A phenylalanine on a helix of the target, an ABM domain-containing protein from leotiomyceta, lies beside a tyrosine and a strand isoleucine, forming a greasy patch with polar residues around its rim. The binder that meets this patch is a nanobody.

Target sequence: MASLHITWHFAPEHVPTFYEALRPLHEKLVQEKECLYFNVYDIMQQPGVVRLVEIWDCDMKWMAEVQSKKDYYAPFFEATKKISLQPQNIEFMKGVGEFRFMRL

Starting nanobody: EVQLVESGGGLVQAGGSLRLSCAASGSSSSILEVGWYRQAPGKQRVVVASILLFGLISYSNSVKGRFTISRDNAKNTVYLQMNSLKPEDTAVYYCWLLDADEKDYWGQGTQVTVSS

Computed backbone of the complex, before any changes:
């Protein structure tokens, strides 16, 4: 499974603009069968810091060659760049299967 | 397997410019991230700039506005344009690549020395 975090730093008043830019991307991503989890978080101790968490039913090769090249990403990342105080941080993560658990 | 070869390092006066190149050869899985780290004498190796998936580019705060990372896919080469160089930029600069098989590759490094 491919897992990633993306973290942005905005002035707090720009966070609603981020959500407007995210909405079209979210609509596309929830239709992708490989998308297992998608959620957005405000960091409570750091106003204006927003984190996206994704878990995909694919390997990192497929993510790199197929999913990351979808044309619906570019409008989103261009919009977030305009309001970012610094470049976003992206972390590719490897799940530790021994500790994996989810209750819905 | 991938080999990374850096070039373009050297001695330059403060305020000057250098362009580093990193040529990748061999065959690899898809690239997740490629970029530059540096290691100053007695310090840990730290990230300088990188190119990630989705066309994203990241810079450390110490180089933002002065350095520009770019890639030429036809030549399998990554560049670091370093402008407005400062003595604190003196370090060995390493090219680094992470592929989709979670294998990372390092070049042997190129020395950059910025004199006052």
């Amino acid at each position: 499974m491919a897992s990633l975090h993306i973290t942005w730093h905005f002035a707090p008043e720009h966070v609603p603009t981020f959500y407007e830019a995210l909405r079209p991307l979210h609509e596309k991503l929830v239709q992708e069968k490989e998308c297992l989890y998608f959620n957005v978080y405000d960091i409570m101790q750091q106003p204006g810091v927003v984190r996206l968490v994704e878990i995909w039913d694919c390997d990192m090769k497929w993510m790199a060659e197929v999913q990351s090249k979808k044309d619906y990403y570019a409008p989103f990342f261009e919009a977030t760049k305009k309001i970012s105080l610094q470049p976003q941080n992206i972390e590719f993560m490897k799940g530790v299967g021994e500790f994996r658990f989810m209750r819905l | 397997e991938v080999q990374l070869v850096e070039s373009g390092g050297g001695l330059v006066q403060a305020g000057g410019s250098l362009r580093l190149s990193c040529a990748a050869s061999g065959s690899s899985s898809s690239i997740l991230e490629v970029g530059w780290y540096r290691q100053a004498p007695g310090k840990q190796r730290v990230v300088v700039a990188s190119i990630l998936l989705f066309g994203l580019i990241s810079y450390s705060n110490s180089v933002k506005g002065r350095f520009t990372i770019s890639r030429d896919n036809a030549k399998n080469t990554v560049y670091l344009q370093m402008n407005s160089l400062k003595p604190e930029d003196t370090a060995v600069y390493y090219c680094w690549l992470l592929d989709a098989d979670e294998k990372d590759y390092w070049g042997q490094g190129t020395q950059v020395t910025v004199s006052s």

All structures here are computed, and every verdict on binding comes from a prediction about the interface, not from a measurement. Numbering runs sequentially along each chain, not by an antibody scheme.

The nanobody's CDR2 covers the patch, target F77, Y73 and I90, and reaches the nearby F92. From CDR1, S30 hydrogen bonds to target E65, and from CDR3, E102 forms a salt bridge with target K94. Each mutant is made from the best design so far, called the parent. Swaps are always in the nanobody.

We begin with F54I and Y59F. In CDR2, F54 rests against target S68, Y73, F77 and I90, while Y59 only grazes target P87. Next to the parent, this mutant is predicted to bind much worse. It has no reliable placement on the target, so new contacts cannot be read. Isoleucine is greasy but lacks a flat ring, which may matter beside two aromatic residues.

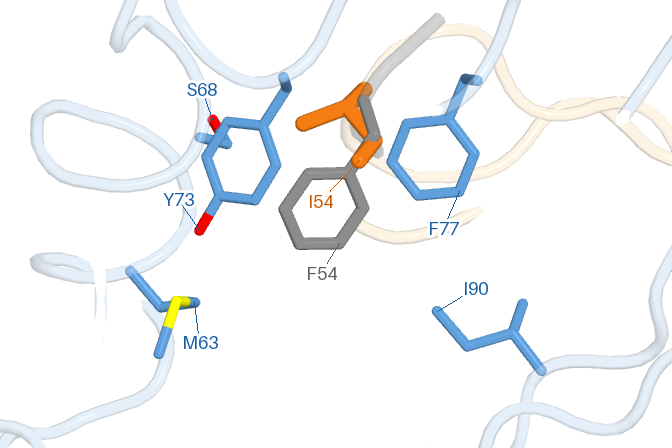
F54I near target S68, Y73, F77 and I90, with the old side chain gray, the new one orange and the target blue. In every panel, a dashed line is a polar contact in that particular model; the description keeps to bonds found in a majority of the models.

Consider L53Q with F54W. L53 lies against target A64, S68 and F92, next to F54 on the aromatic patch. Relative to the parent, predicted affinity is lowered. The complex is too uncertain to inspect. Glutamine brings an amide to a mostly nonpolar surface and tryptophan may be too large, so either could be responsible.

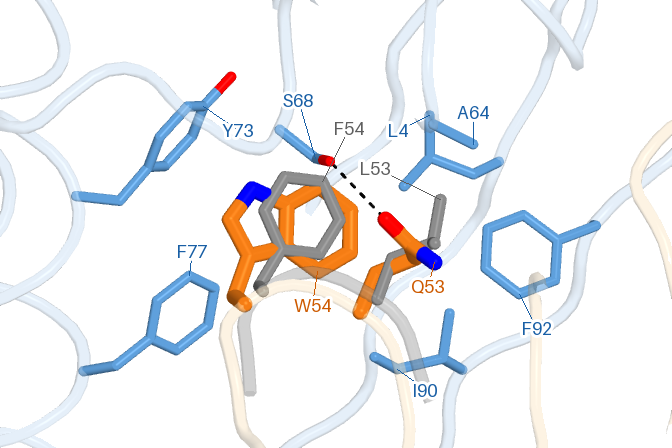
F54W and L53Q with target A64, S68, Y73, F77, I90 and F92.

Next come L52F and F54M, in CDR2 residues that both touch target I90. Predicted binding deteriorates, and no dependable arrangement emerges. The ring has in effect moved two places along the loop, and flexible methionine may be a poor stand-in for it at 54.

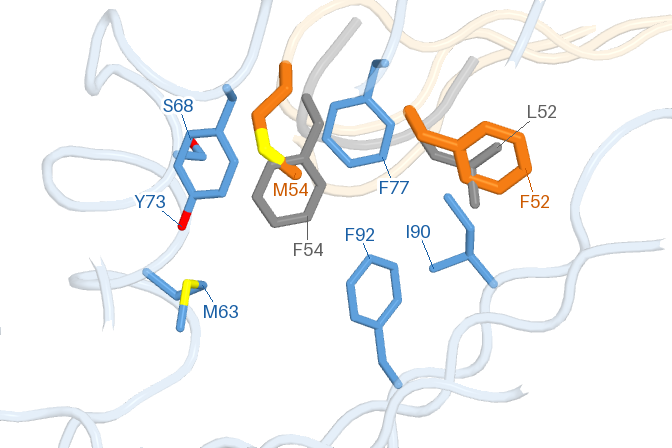
F54M and L52F with target Y73, F77, I90 and F92.

E33Y changes a CDR1 residue with no lasting target contact, and L53T changes the leucine against target A64, S68 and F92. The mutant is expected to bind far more weakly than the parent, and its position is unresolved. Threonine may be too short and polar to cover F92, though the new tyrosine could also interfere.

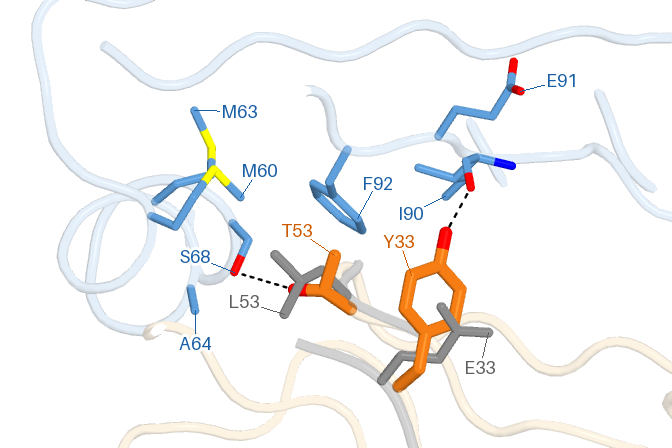
L53T and E33Y with target M60, A64, S68 and F92.

Take L32F with L56N. L32 in CDR1 leans on target M60, and L56 in CDR2 on target F77 and Q88. Predicted affinity drops sharply, with no trustworthy model of the complex. Asparagine would give F77 a polar neighbor in place of a hydrocarbon, and phenylalanine might crowd M60.

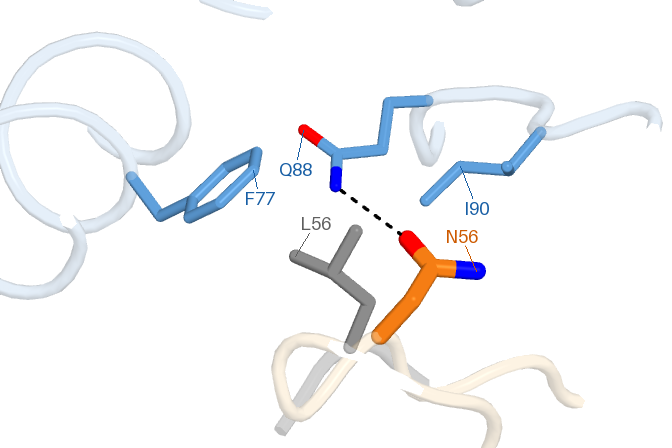
L56N with target F77, Q88 and I90.

F54L and L56V alter the residues that share target F77. Against the parent, modelled binding deteriorates greatly, and the nanobody finds no convincing fit. Both swaps stay hydrophobic, which suggests that shape and reach matter as well as greasiness.

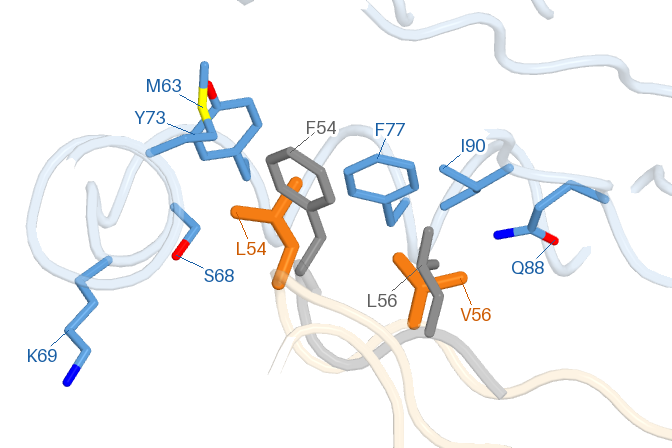
F54L and L56V with target S68, Y73, F77, Q88 and I90.

Now pair L53F, at the residue facing target A64 and F92, with F54S, at the one facing target Y73 and F77. This mutant is predicted to bind much worse than the parent, and it cannot be placed with confidence. Serine probably leaves the aromatic patch uncovered, and a ring one position earlier does not rescue the design.

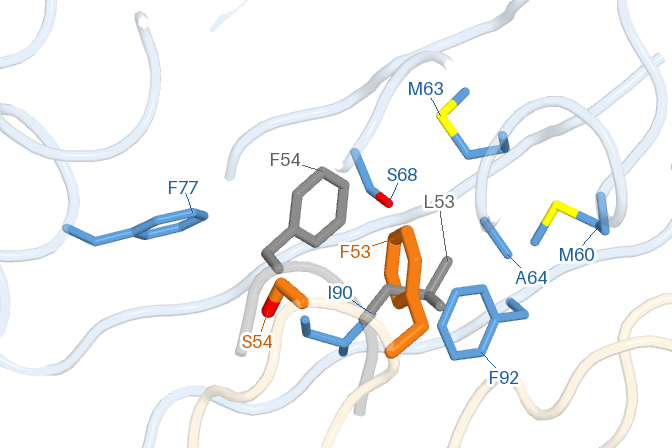
L53F and F54S with target A64, S68, F77, I90 and F92.

Consider S29V with A100S. S29 in CDR1 brushes target K61, and A100 in CDR3 sits against target M60 and K61. Predicted affinity is raised, and this mutant becomes the parent. S100 keeps the alanine's partners, V29 has no steady contact, and nanobody S30 now rests on K61. A small polar residue plausibly suits this lysine-bearing rim, or the CDR1 loop may sit more favorably.

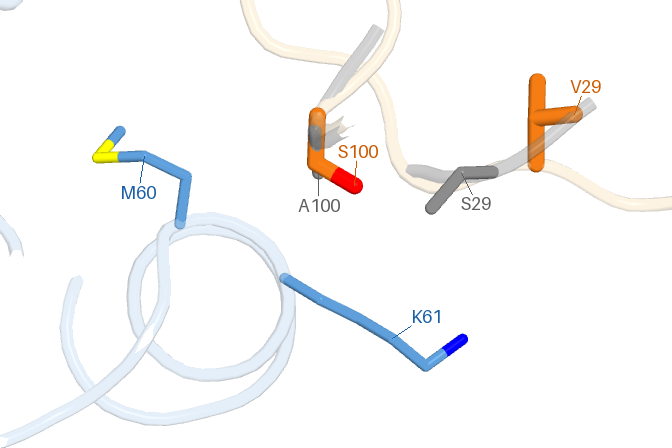
A100S and S29V with target M60 and K61.

Next are I31V and L53M. I31 in CDR1 skims target A64, and L53 in this parent touches target M63, A64, S68 and F92. Predicted binding deteriorates. Both new side chains keep the old partners, but nanobody S30 leaves target E65 and K61 and hydrogen bonds to target K69 instead. That rearrangement may be the cost, perhaps because the neighboring residue 31 has shrunk.

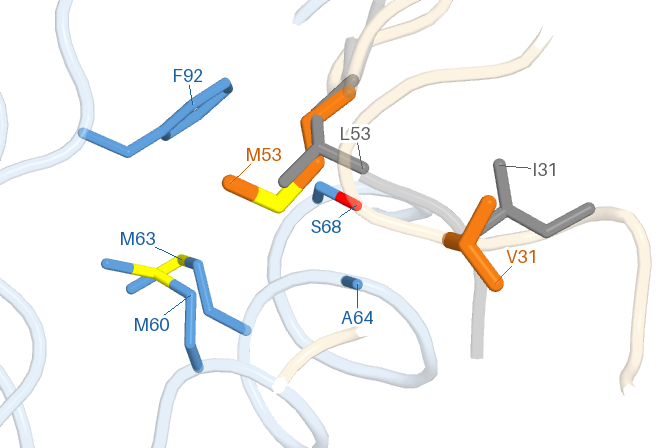
L53M and I31V with target M60, M63, A64, S68 and F92.

L52D and L56V replace a leucine on target I90 and another on target F77 and Q88. Next to the parent, the mutant is predicted to bind better, and both swaps are carried forward. D52 only grazes Q88 and I90, while V56 keeps the leucine's partners. The backbone of nanobody L53 gains a hydrogen bond to target S68, and L98 in CDR3 reaches target F92. Shorter side chains may let the loops settle more snugly. Valine at 56 is evidently acceptable here, which casts suspicion on F54L in the earlier pairing.

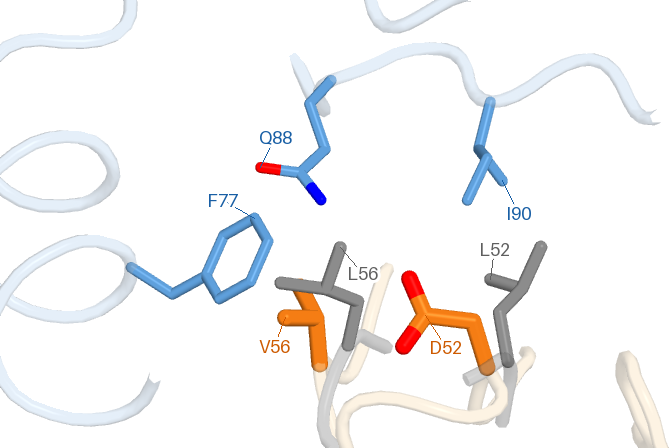
L56V and L52D with target F77, Q88 and I90.

Take L53M with D99G. L53 contacts target M63, A64, S68 and F92, with its backbone bonded to S68, while D99 in CDR3 has no persistent partner. Predicted affinity rises, giving a new parent. M53 preserves all these interactions, G99 stays out of steady contact, and nanobody S30 lets go of target K61. The contacts do not explain the gain. Glycine may relax CDR3, and since L53M has accompanied both a loss and a gain, we cannot credit the methionine alone.

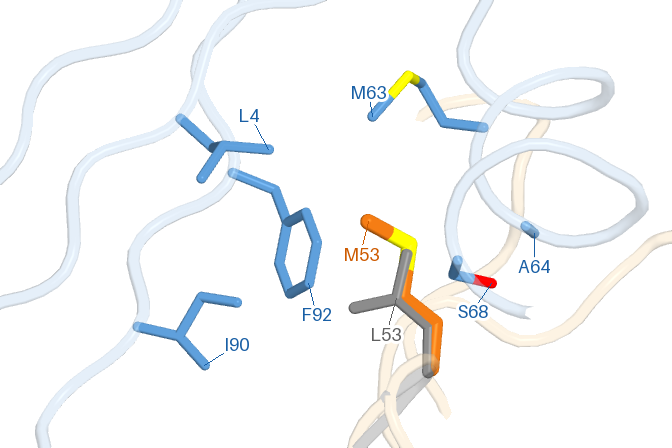
L53M with target M63, A64, S68, I90 and F92.

L32V and L98V shorten two leucines that touch target F92, with L32 also touching target M60. Relative to the parent, computed binding deteriorates. V32 keeps its partners, but V98 loses F92, and nanobody S100 loses M60. Nanobody D52 and F54 pick up F92 and M53 picks up M60, apparently without making up for the weaker hold of CDR3.

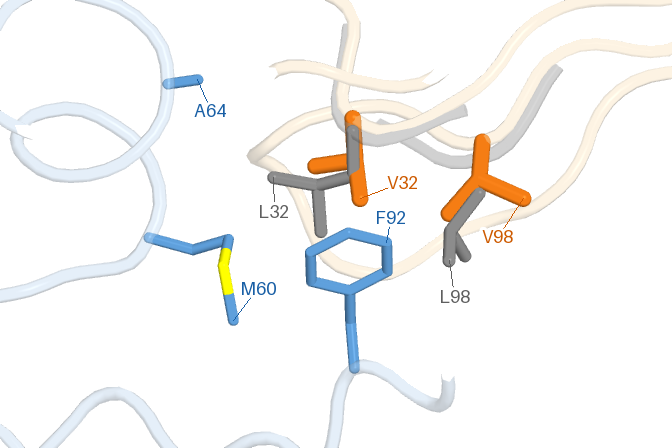
L32V and L98V with target M60, A64 and F92.

Now S28N changes a CDR1 residue with no regular contact, and D52L replaces the aspartate that grazes target Q88 and I90. The mutant is predicted to bind far worse than the parent. N28 brushes target K61, L52 again lies against I90, and nanobody F54 reaches target L4. Added hydrophobic contact thus guarantees nothing. The contacts offer no clear cause, although the result agrees with a preference for aspartate at 52.

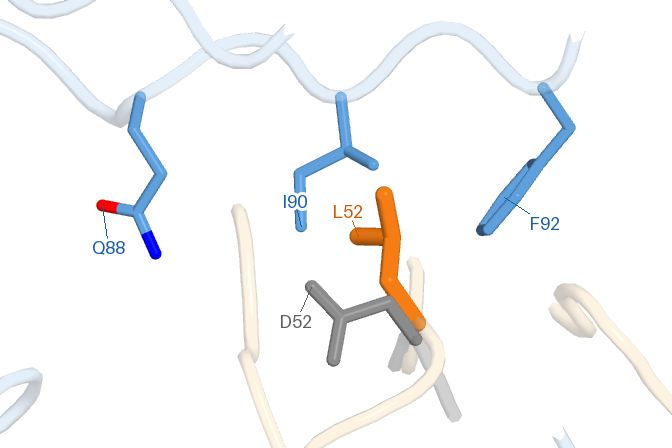
D52L with target Q88, I90 and F92.

Consider S28G with F54Y. S28 has no stable partner, and F54 still meets target S68, Y73, F77 and I90. Predicted affinity is neither appreciably raised nor lowered, so the parent stays. Y54 keeps the same partners, and G28 lightly touches target K61. Tyrosine preserves the six-membered ring, probably the feature this patch needs, and there seems to be room for its hydroxyl.

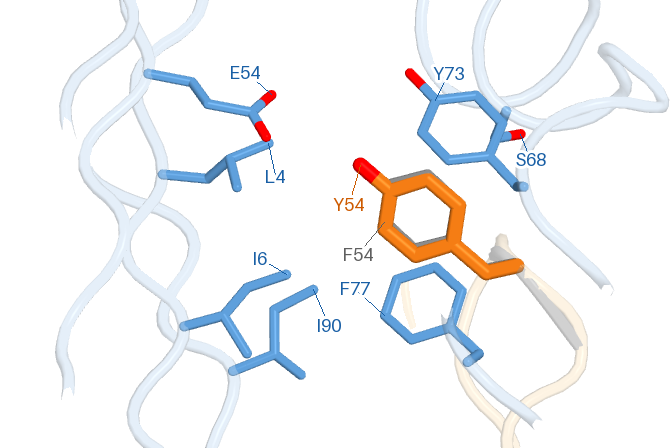
F54Y with target L4, I6, E54, S68, Y73, F77 and I90.

Next come V56H and I57Y in CDR2. V56 rests on target F77 and Q88, and I57 skims target K81. Predicted binding deteriorates steeply. H56 touches the same residues, while Y57 has no steady contact. Histidine may be too polar or bulky beside F77, or tyrosine may disturb the loop, but the contacts cannot tell us which.

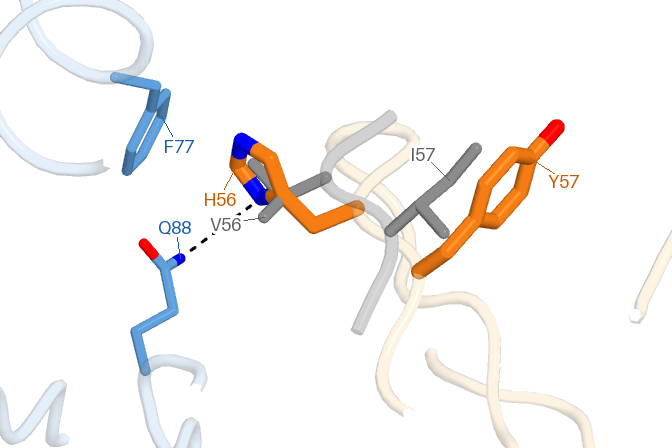
V56H and I57Y with target F77 and Q88.

S58T and Y59L change residues that both graze target P87, with S58 also near target Q88. The mutant and the parent are predicted to bind about equally well, and the parent is kept. T58 sits more firmly on P87, while L59 still only brushes it. This edge of the interface probably contributes little.

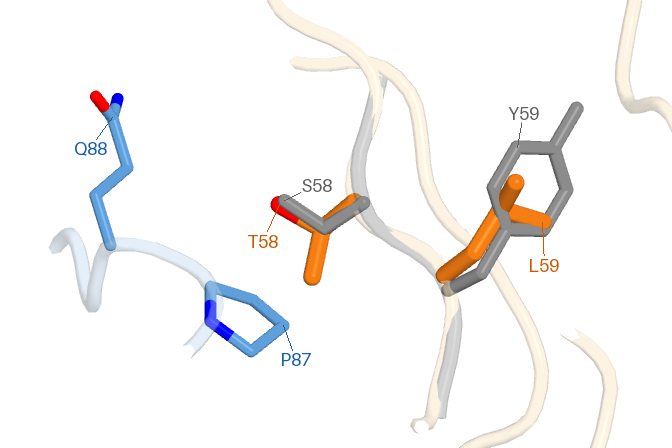
S58T and Y59L with target P87 and Q88.

Take F54I with L98F, changing the ring on target Y73 and F77 and the leucine on target F92. Predicted affinity is greatly lowered, and no credible complex forms in the model. F54I has now accompanied a large loss with two different companions, which implicates it, though a bulkier residue 98 may add to the damage.

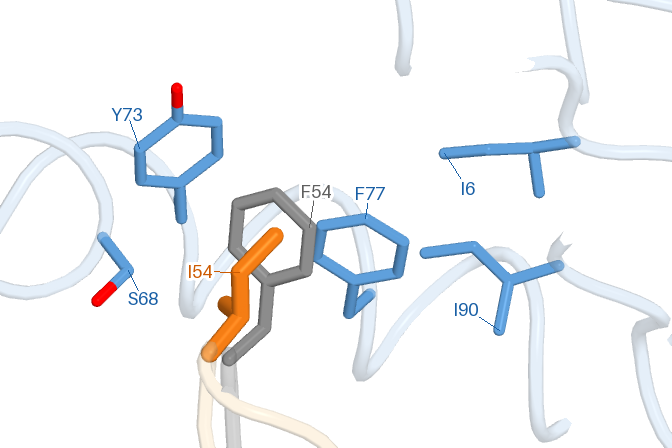
F54I with target I6, S68, Y73, F77 and I90.

F54K and S58Y replace that same ring and the serine near target P87 and Q88. Relative to the parent, predicted binding deteriorates severely, and the nanobody's placement is uncertain. Lysine would bring a charge into a nonpolar patch, a likely penalty, while the tyrosine's share is unknown.

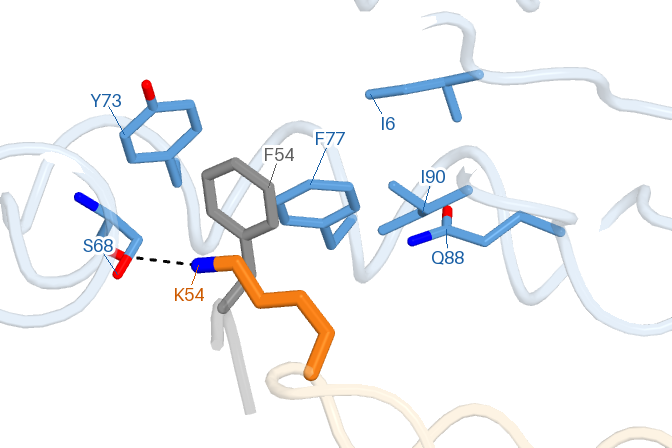
F54K with target I6, S68, Y73, F77, Q88 and I90.

The best design is therefore the parent carrying S29V, L52D, L53M, L56V, D99G and A100S. It is predicted to bind far better than the starting nanobody, with a confidently modelled interface.

Final nanobody: EVQLVESGGGLVQAGGSLRLSCAASGSSVSILEVGWYRQAPGKQRVVVASIDMFGVISYSNSVKGRFTISRDNAKNTVYLQMNSLKPEDTAVYYCWLLGSDEKDYWGQGTQVTVSS

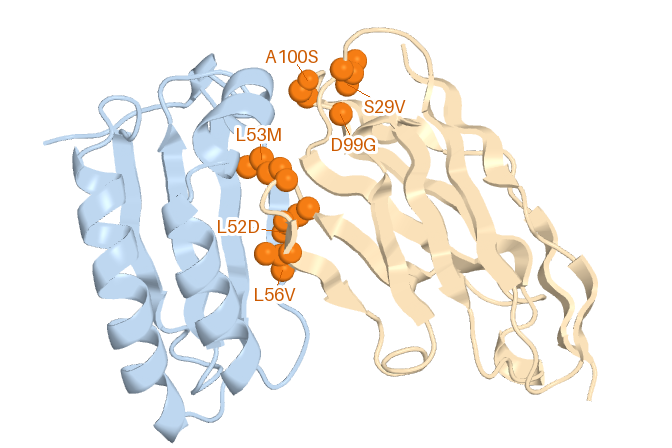
The whole final complex, with the target pale blue, the nanobody pale orange and the side chains that differ from the start as orange spheres.

What does this target want? Because the swaps came in pairs, each preference is an inference. The predictions favor, above all, phenylalanine or tyrosine at nanobody 54, against target S68, Y73, F77 and I90. Every mutant with something else there fared worse, whether the residue was aliphatic, polar, charged or a larger ring.

Beside that ring, they favor methionine or leucine at 53, covering target M63, A64 and F92, with a backbone hydrogen bond to S68. They also favor a compact hydrophobe such as valine at 56, on target F77 and Q88, and aspartate over a large greasy residue at 52. Leucines at 32 and 98 complete the cover of target F92, with L32 also on M60.

At the rim, the favored design keeps S30 hydrogen bonded to target E65, a small residue at 100 against target M60 and K61, and E102 against target K94. Positions 58 and 59 accept some change. The predictions advise against polar side chains at 53 or 56, against resizing the leucines at 32 and 98, and most consistently against giving up the six-membered ring at 54.